User: The target is a BRCT domain-containing protein from Streptomycetaceae: MDAPLLPRLRSTHSEEWARRREPCPHPNPGRWEPGSPLVQGMRVAFSGDTSVERELLEDRAHAAGLHVASSVSRQTSLLVTNYPSARTGKVRRALELGTPVIDEEGFTRLLRAVAPATGD

The starting antibody Fv, numbered sequentially along each chain, is: VH: QVQLVQSGAEVKKPGASVKVSCKGSGYTFADRWIHWVRQAPGQRLEWIGEIFPKQSTTKYNQKFKGRVTLTVDISASTAYMELSSLRSEDTAVYYCARPIVGNDDIFFIDIWGQGTLVTVSS VL: DVVMTQSPLSLPVTPGEPASISCRSSQSYSKGDPGNPVNWYLQKPGQSPQLLIYGASNRASGVPDRFSGSGSGTDFTLKISRVEAEDVGVYYCMQNDADSDTFGQGTKVEIK

Backbone model:
Amino acid sequence: MDAPLLPRLRSTHSEEWARRREPCPHPNPGRWEPGSPLVQGMRVAFSGDTSVERELLEDRAHAAGLHVASSVSRQTSLLVTNYPSARTGKVRRALELGTPVIDEEGFTRLLRAVAPATGD
Amino acid sequence: QVQLVQSGAEVKKPGASVKVSCKGSGYTFADRWIHWVRQAPGQRLEWIGEIFPKQSTTKYNQKFKGRVTLTVDISASTAYMELSSLRSEDTAVYYCARPIVGNDDIFFIDIWGQGTLVTVSS
Amino acid sequence: DVVMTQSPLSLPVTPGEPASISCRSSQSYSKGDPGNPVNWYLQKPGQSPQLLIYGASNRASGVPDRFSGSGSGTDFTLKISRVEAEDVGVYYCMQNDADSDTFGQGTKVEIK
Repeated sequence: MDAPLLPRLRSTHSEEWARRREPCPHPNPGRWEPGSPLVQGMRVAFSGDTSVERELLEDRAHAAGLHVASSVSRQTSLLVTNYPSARTGKVRRALELGTPVIDEEGFTRLLRAVAPATGD
Repeated sequence: QVQLVQSGAEVKKPGASVKVSCKGSGYTFADRWIHWVRQAPGQRLEWIGEIFPKQSTTKYNQKFKGRVTLTVDISASTAYMELSSLRSEDTAVYYCARPIVGNDDIFFIDIWGQGTLVTVSS
Repeated sequence: DVVMTQSPLSLPVTPGEPASISCRSSQSYSKGDPGNPVNWYLQKPGQSPQLLIYGASNRASGVPDRFSGSGSGTDFTLKISRVEAEDVGVYYCMQNDADSDTFGQGTKVEIK
């Protein structure tokens, strides 16, 4: 639409754009409890293919106030995967740690109403 | 120290079954996958399947077409591999192995059992 | 299933000299889609396999720095900068993807 946007288009190269998320400002509230809303500050990891592009889904999570984690650790609030039986390190680690797992469709529903961060 | 200790060598006739045990120690047995791998004489290592003890979640190499069954006894910290309808080409050393998850969504086997020779002779 | 093809299958070496073992996968492990799930094992005579390299290039704990791994895509290499007598045995590359573990044929390293 607007010609002044061309310099920003160069800076939004798909890889740079996907990787230039600001740090999550909310403290981690812990594990997601299945059946509850997501809460700002929760750490979400993704494993396996998604129906929308992964980077877009990650950007939606970040915009909603979540932290996108690159791995599954004790600090990870939930794992999003359409392949909960896959032989991936993230799925295996989630099984080992008891990390809650949800599919993309369920995660997308929860993103509509992420609860605000709790105070200290 | 983390160890996987397997049952002793077996000699079987074609058509029989064999059940190999693998006892894990030095770690929380229920919390780690166990892989099973075999090596026939002069052949490459061949993955048989894997089991997650806490949930008894299994995955098998399709080559074995339901001849293999993986089970665990968590209270004994022991995994079992049973192979049925044995053929002479099943003669091999059978290993149990424990993988770990590395950083970048990769897992790899870090500990192997000592191996169990199964001989199938006609 | 992914096929891992090693070369050479037999590698006689003189102690103190370098050795190099190649492994080619039938699947490409491209950037941005789980790292390089290619690992290297040594099976010494009469022993179980032991881990040398994981994730194509990471040396396992306790493995001497004369061992190094590299590669990407379909081509992976294990190098030994100076072979020692205790390095004899069969070397295997291995991959673990979403479906299976698969191993190369093995490369037998011997002192000549």

Reply: Every structure and binding outcome here comes from prediction, not measurement.

User: How does heavy-chain N103D+F107L with light-chain S100Y change binding?

Reply: It erodes predicted binding. In the parent, heavy-chain Phe107 lies against target Arg87 and Arg92, the backbone of light-chain Ser100 hydrogen-bonds to Arg87, and heavy-chain Asn103 has no stable contact. The variant cannot be placed reliably, so no single swap can be blamed.

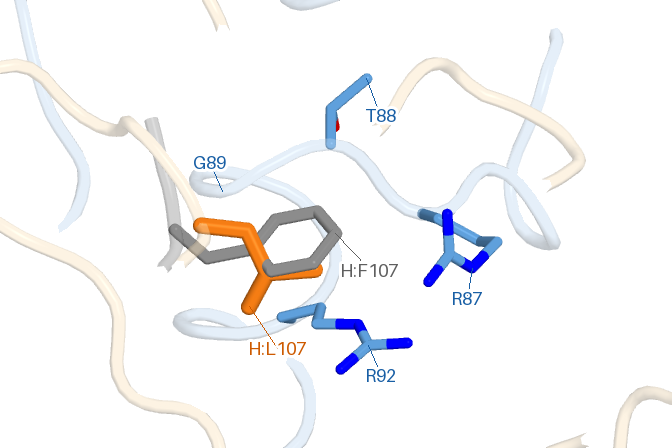
Heavy-chain F107L, with the old side chain gray, the new one orange, and target residues including Arg87 and Arg92 blue. In every panel, a dashed line is a polar contact in that particular model; the description keeps to bonds found in a majority of the models.

User: Does heavy-chain D31K+F52K reduce affinity?

Reply: Yes, predicted affinity falls sharply, and no dependable pose emerges. The parent's Asp31 only grazes target Glu96, but its Phe52 rests on Leu95 and Glu96. Lysine may be a poor substitute for that nonpolar surface.

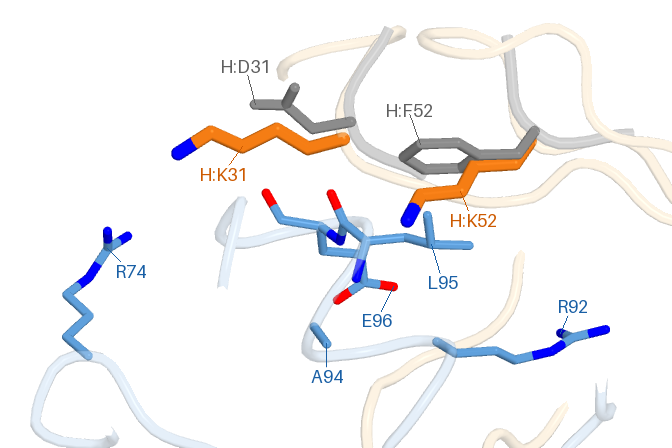
Heavy-chain D31K+F52K, overlaid on the parent's pose, near target Arg74, Leu95 and Glu96.

User: Would heavy-chain D105F+F107Y with light-chain D97N help or hurt?

Reply: It is predicted to hurt badly. The parent's heavy-chain Asp105 meets target Lys90, while heavy-chain Phe107 and light-chain Asp97 meet target Arg87. Removing acids beside this basic surface is a plausible cost, though the new contacts are uncertain.

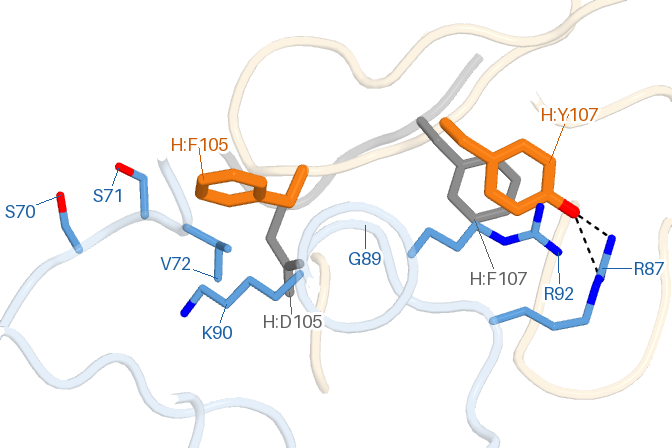
Heavy-chain D105F+F107Y near target Arg87, Lys90 and Arg92.

User: Does heavy-chain H35D+Q55I hurt binding?

Reply: No, modelled binding is essentially unchanged, and the parent stays. Heavy-chain His35 hydrogen-bonds to target Arg92, which the shorter aspartate hardly reaches. Meanwhile, isoleucine settles against target Leu95, which glutamine only brushes. The loss and gain may cancel.

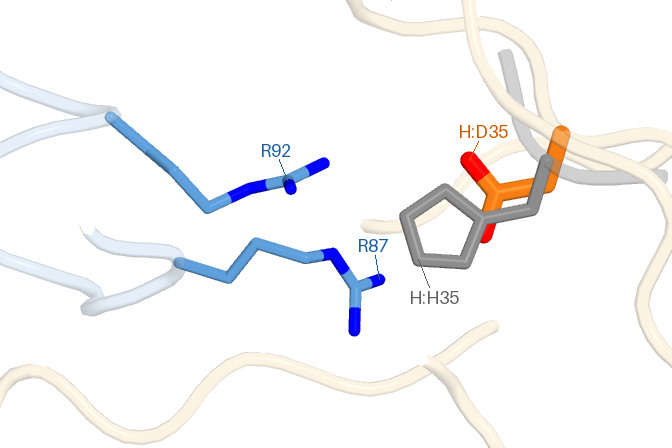
Heavy-chain H35D near target Arg87 and Arg92.

User: Briefly, what does heavy-chain H35W+K59W+V101L do to binding?

Reply: It severely erodes predicted binding. The original residues contact target Arg92, Arg87 and Gly89, respectively. Larger side chains could crowd that stretch, but there is no trustworthy pose to confirm it.

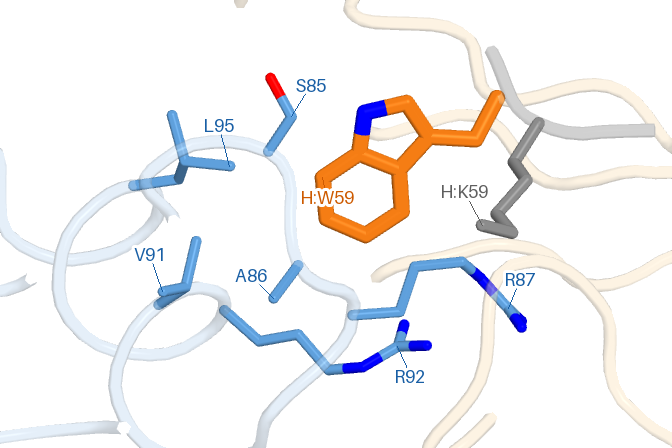
Heavy-chain K59W near target Arg87, Arg92 and Leu95.

User: Does heavy-chain W33F+N103D lower affinity?

Reply: No, it greatly raises predicted affinity, and this becomes the parent. Phenylalanine sits against target Arg92 and Leu95, as tryptophan does, and the new aspartate just skims target Ser71. These contacts do not explain so large a gain. A better-fitting ring or extra negative charge might, but neither swap is tested alone.

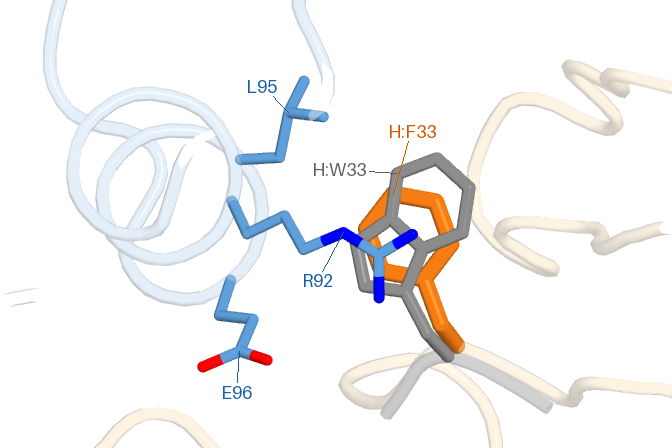
Heavy-chain W33F near target Arg92, Leu95 and Glu96.

User: Would heavy-chain D105N+F107Y help or hurt the interaction?

Reply: Neither, really, in the prediction, so the parent stays. Heavy-chain Asn105 hydrogen-bonds to the backbone of target Val72, replacing a backbone bond with Gly89. The tyrosine bonds to target Arg92 but leaves Arg87. New links to target Arg93, including a salt bridge from heavy-chain Asp103, may offset heavy-chain His35 losing its bond to Arg92.

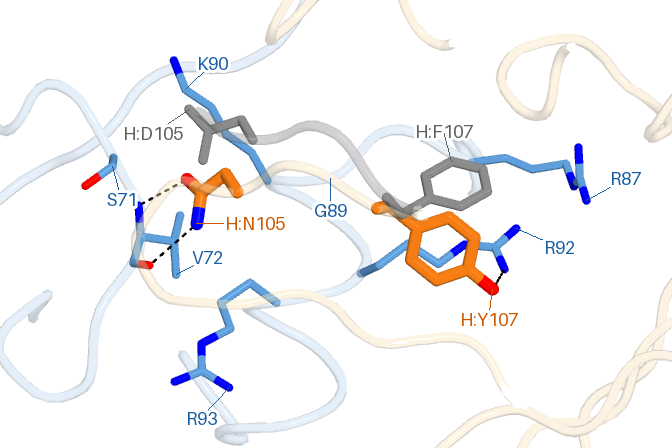
Heavy-chain D105N+F107Y near target Val72, Gly89 and Arg92.

User: Does heavy-chain R32N+F33I+D105N hurt binding?

Reply: Yes, computed binding is far weaker, with no reliable placement. The swaps remove the arginine that pairs with target Glu96, the ring against target Arg92 and Leu95, and the acid beside target Lys90. Since D105N also appears in the neutral round just before, the other swaps seem likelier causes.

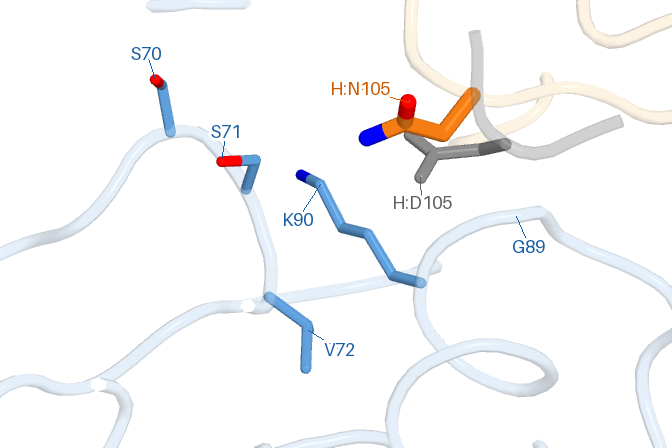
Heavy-chain D105N near target Ser71, Gly89 and Lys90.

User: Explain how heavy-chain F107Y with light-chain N96R+S100N changes binding.

Reply: It erodes modelled binding. Light-chain Asn100 keeps the backbone bond to target Arg87, but light-chain Arg96 presses a like charge against that residue, where asparagine makes little contact. Repulsion may contribute. The tyrosine again bonds to target Arg92 while heavy-chain His35 lets go.

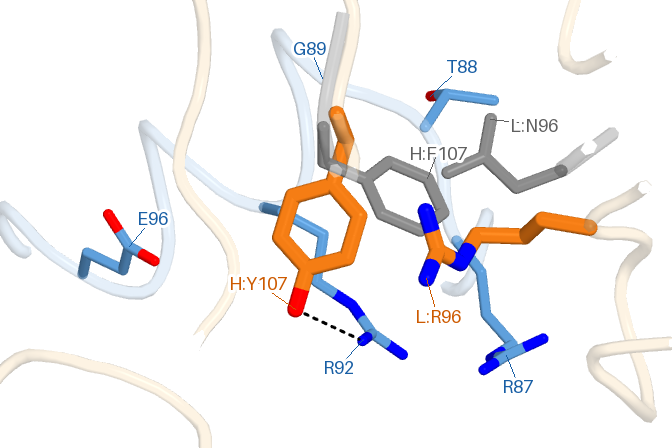
Heavy-chain F107Y and light-chain N96R near target Arg87 and Arg92.

User: Does heavy-chain E50R with light-chain N96D+D97L reduce affinity?

Reply: Yes, expected affinity drops steeply, and the pose is unresolved. The parent's heavy-chain Glu50 forms salt bridges with target Arg87 and Arg92, so reversing its charge probably repels both. The light-chain swaps also alter the loop that holds Arg87 and may share the blame.

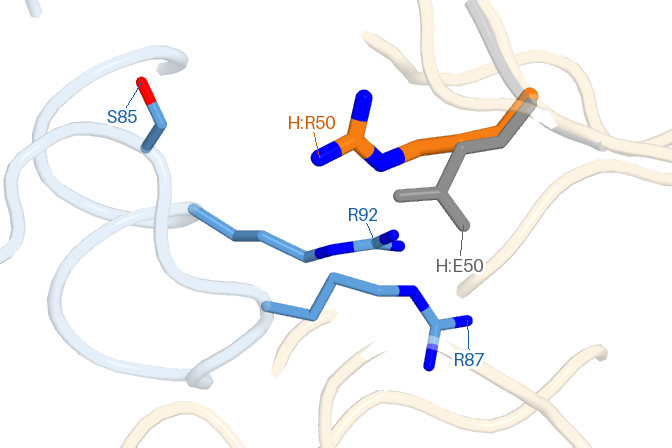
Heavy-chain E50R, overlaid on the parent's pose, near target Arg87 and Arg92.

User: Would heavy-chain F107Y with light-chain N96Q+D97N help or hurt?

Reply: Hurt, by the prediction. Light-chain Gln96 stays peripheral, and Asn97 keeps the backbone bond to target Arg87 but lacks aspartate's charge. The tyrosine takes over from heavy-chain His35 in bonding to target Arg92. A new bond from heavy-chain Val101 to target Arg93 apparently does not compensate.

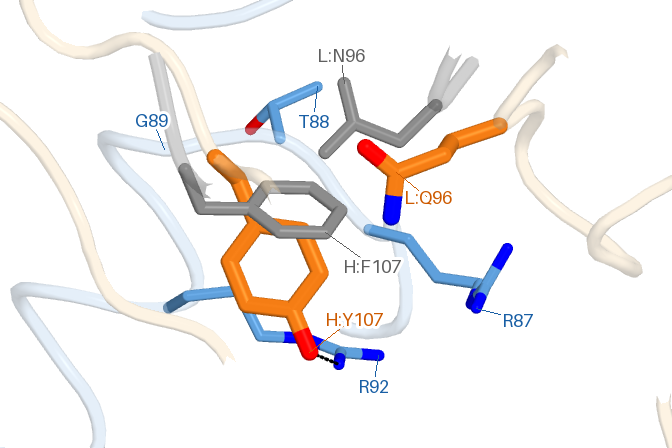
Heavy-chain F107Y and light-chain N96Q near target Arg87 and Arg92.

User: Does heavy-chain F107Y with light-chain D97G hurt binding?

Reply: Yes, it hurts predicted binding. Backbone bonds to target Arg87 shift from light-chain positions 97 and 100 to 98 and 99, and the tyrosine also bonds to Arg87. Glycine may loosen the loop, but the contacts alone do not explain the decline.

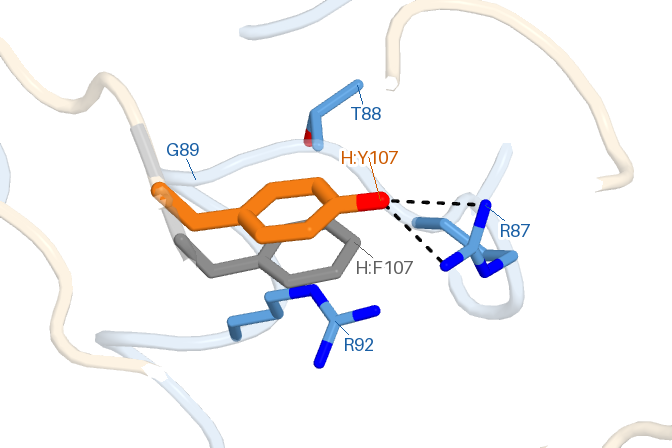
Heavy-chain F107Y near target Arg87, Gly89 and Arg92.

User: How does heavy-chain R32Y+F52L with light-chain S100R change binding?

Reply: It boosts predicted binding and becomes the parent. Heavy-chain Arg32 pairs with target Glu96 but sits near the positive Arg93. Tyrosine instead rests on Arg93 and hydrogen-bonds to it, plausibly relieving repulsion. Heavy-chain Leu52 preserves the packing against target Leu95 and Glu96, and light-chain Arg100 keeps the backbone bond to target Arg87. Heavy-chain Asp31 also gains a salt bridge to target Arg74 and a backbone bond to Arg93. The credit belongs to the swaps as a set.

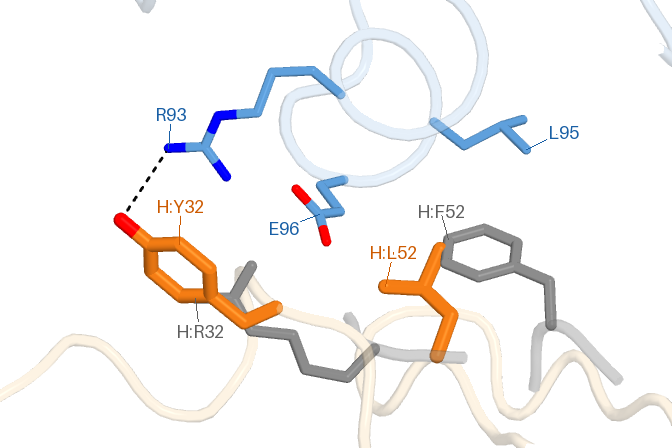
Heavy-chain R32Y+F52L near target Arg93, Leu95 and Glu96.

User: Does heavy-chain D31N with light-chain R100T reduce affinity?

Reply: Yes, modelled affinity is much lower. The neutral asparagine loses both the salt bridge to target Arg74 and the backbone bond to Arg93, while threonine loses the backbone bond to target Arg87. Either swap could account for the drop.

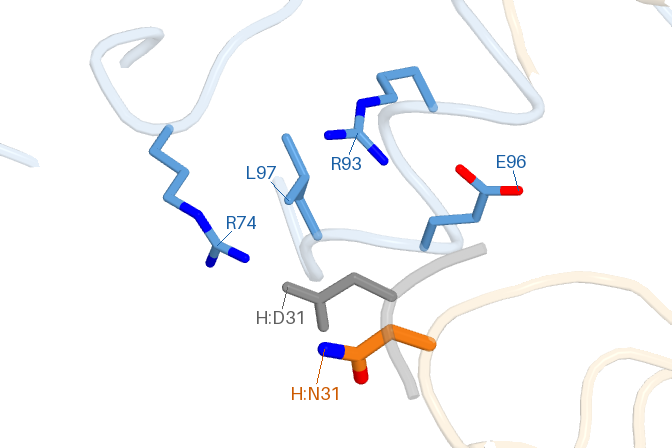
Heavy-chain D31N near target Arg74, Arg93 and Glu96.

User: Would heavy-chain G102D with light-chain D97G help or hurt?

Reply: It is expected to hurt greatly. Heavy-chain position 102 makes no lasting contact either way, while light-chain Gly97 gives up the backbone bond to target Arg87. Heavy-chain Asp31 also loses its links to target Arg74 and Arg93, suggesting a wider shift across the interface.

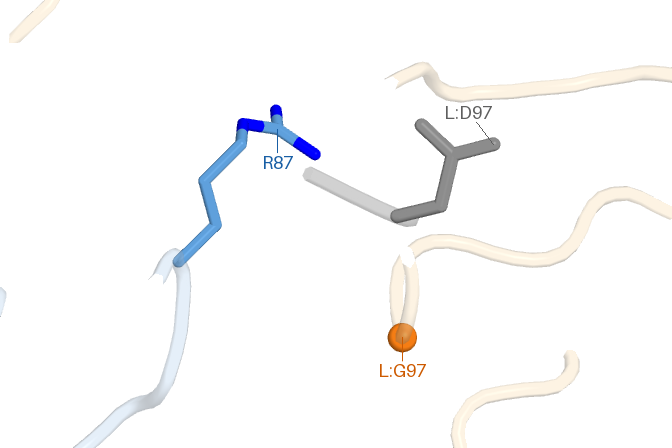
Light-chain D97G near target Arg87.

User: Does heavy-chain F107Y with light-chain R100S hurt binding?

Reply: Yes, predicted binding suffers heavily. Phenylalanine touches target Arg87, Gly89 and Arg92, whereas tyrosine keeps only Arg92. Light-chain positions 97 and 100 lose their backbone bonds to Arg87, and heavy-chain His35 loses its bond to Arg92. Serine makes its bond in earlier parents, so the surrounding residues probably matter.

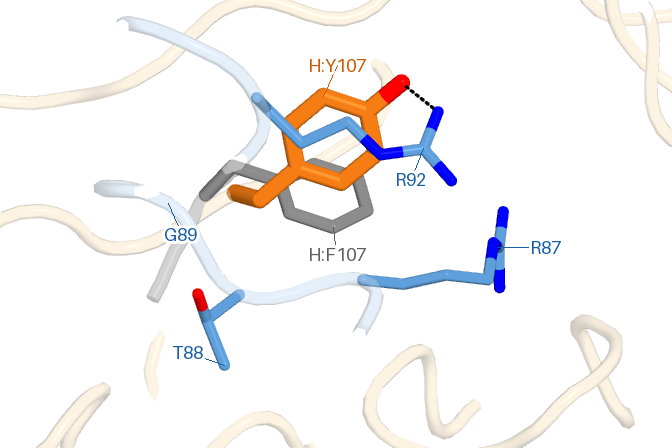
Heavy-chain F107Y near target Arg87, Gly89 and Arg92.

User: Which design is best overall?

Reply: It carries heavy-chain R32Y+W33F+F52L+N103D and light-chain S100R. It is predicted to bind far better than the start, with moderate confidence in the modelled interface.

Its sequence is: VH: QVQLVQSGAEVKKPGASVKVSCKGSGYTFADYFIHWVRQAPGQRLEWIGEILPKQSTTKYNQKFKGRVTLTVDISASTAYMELSSLRSEDTAVYYCARPIVGDDDIFFIDIWGQGTLVTVSS VL: DVVMTQSPLSLPVTPGEPASISCRSSQSYSKGDPGNPVNWYLQKPGQSPQLLIYGASNRASGVPDRFSGSGSGTDFTLKISRVEAEDVGVYYCMQNDADRDTFGQGTKVEIK

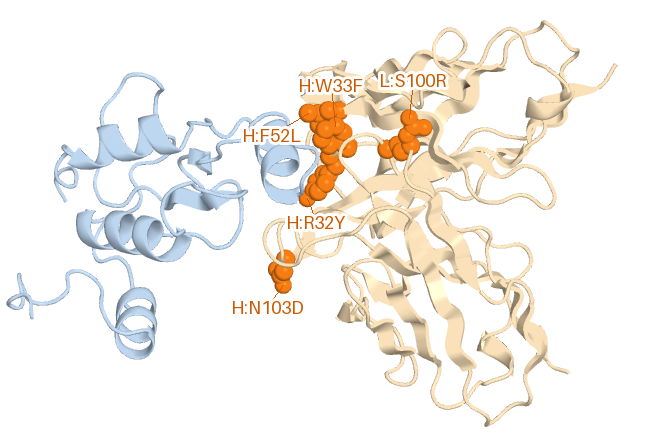
The final complex, with the target pale blue, the binder pale orange, and side chains that differ from the start as orange spheres.

User: What does this target want from a binder?

Reply: The predictions favor acids facing its basic residues. Heavy-chain Glu50 pairs with target Arg87 and Arg92, heavy-chain Asp31 pairs with target Arg74, and heavy-chain Asp105 lies against target Lys90. Light-chain Asp101 and Asp33 pair with target Arg87 and Arg54, respectively. Hydrogen bonds add to these, from heavy-chain His35 to target Arg92 and from the backbones of light-chain Asp97 and Arg100 to target Arg87.

For packing, they favor heavy-chain rings against the target's arginines: Tyr32 on Arg93, Phe33 on Arg92, and Phe107 on Arg87 and Arg92. Heavy-chain position 52 suits a nonpolar side chain beside target Leu95.

They disfavor designs with positive charge at heavy-chain 31, 50 or 52 or light-chain 96, tryptophans at heavy-chain 35 and 59, or a replacement for heavy-chain Asp31 or light-chain Asp97. Tyrosine at heavy-chain 107 never features in an improvement, even when it adds a hydrogen bond. Because every round combines swaps, each of these preferences is an inference.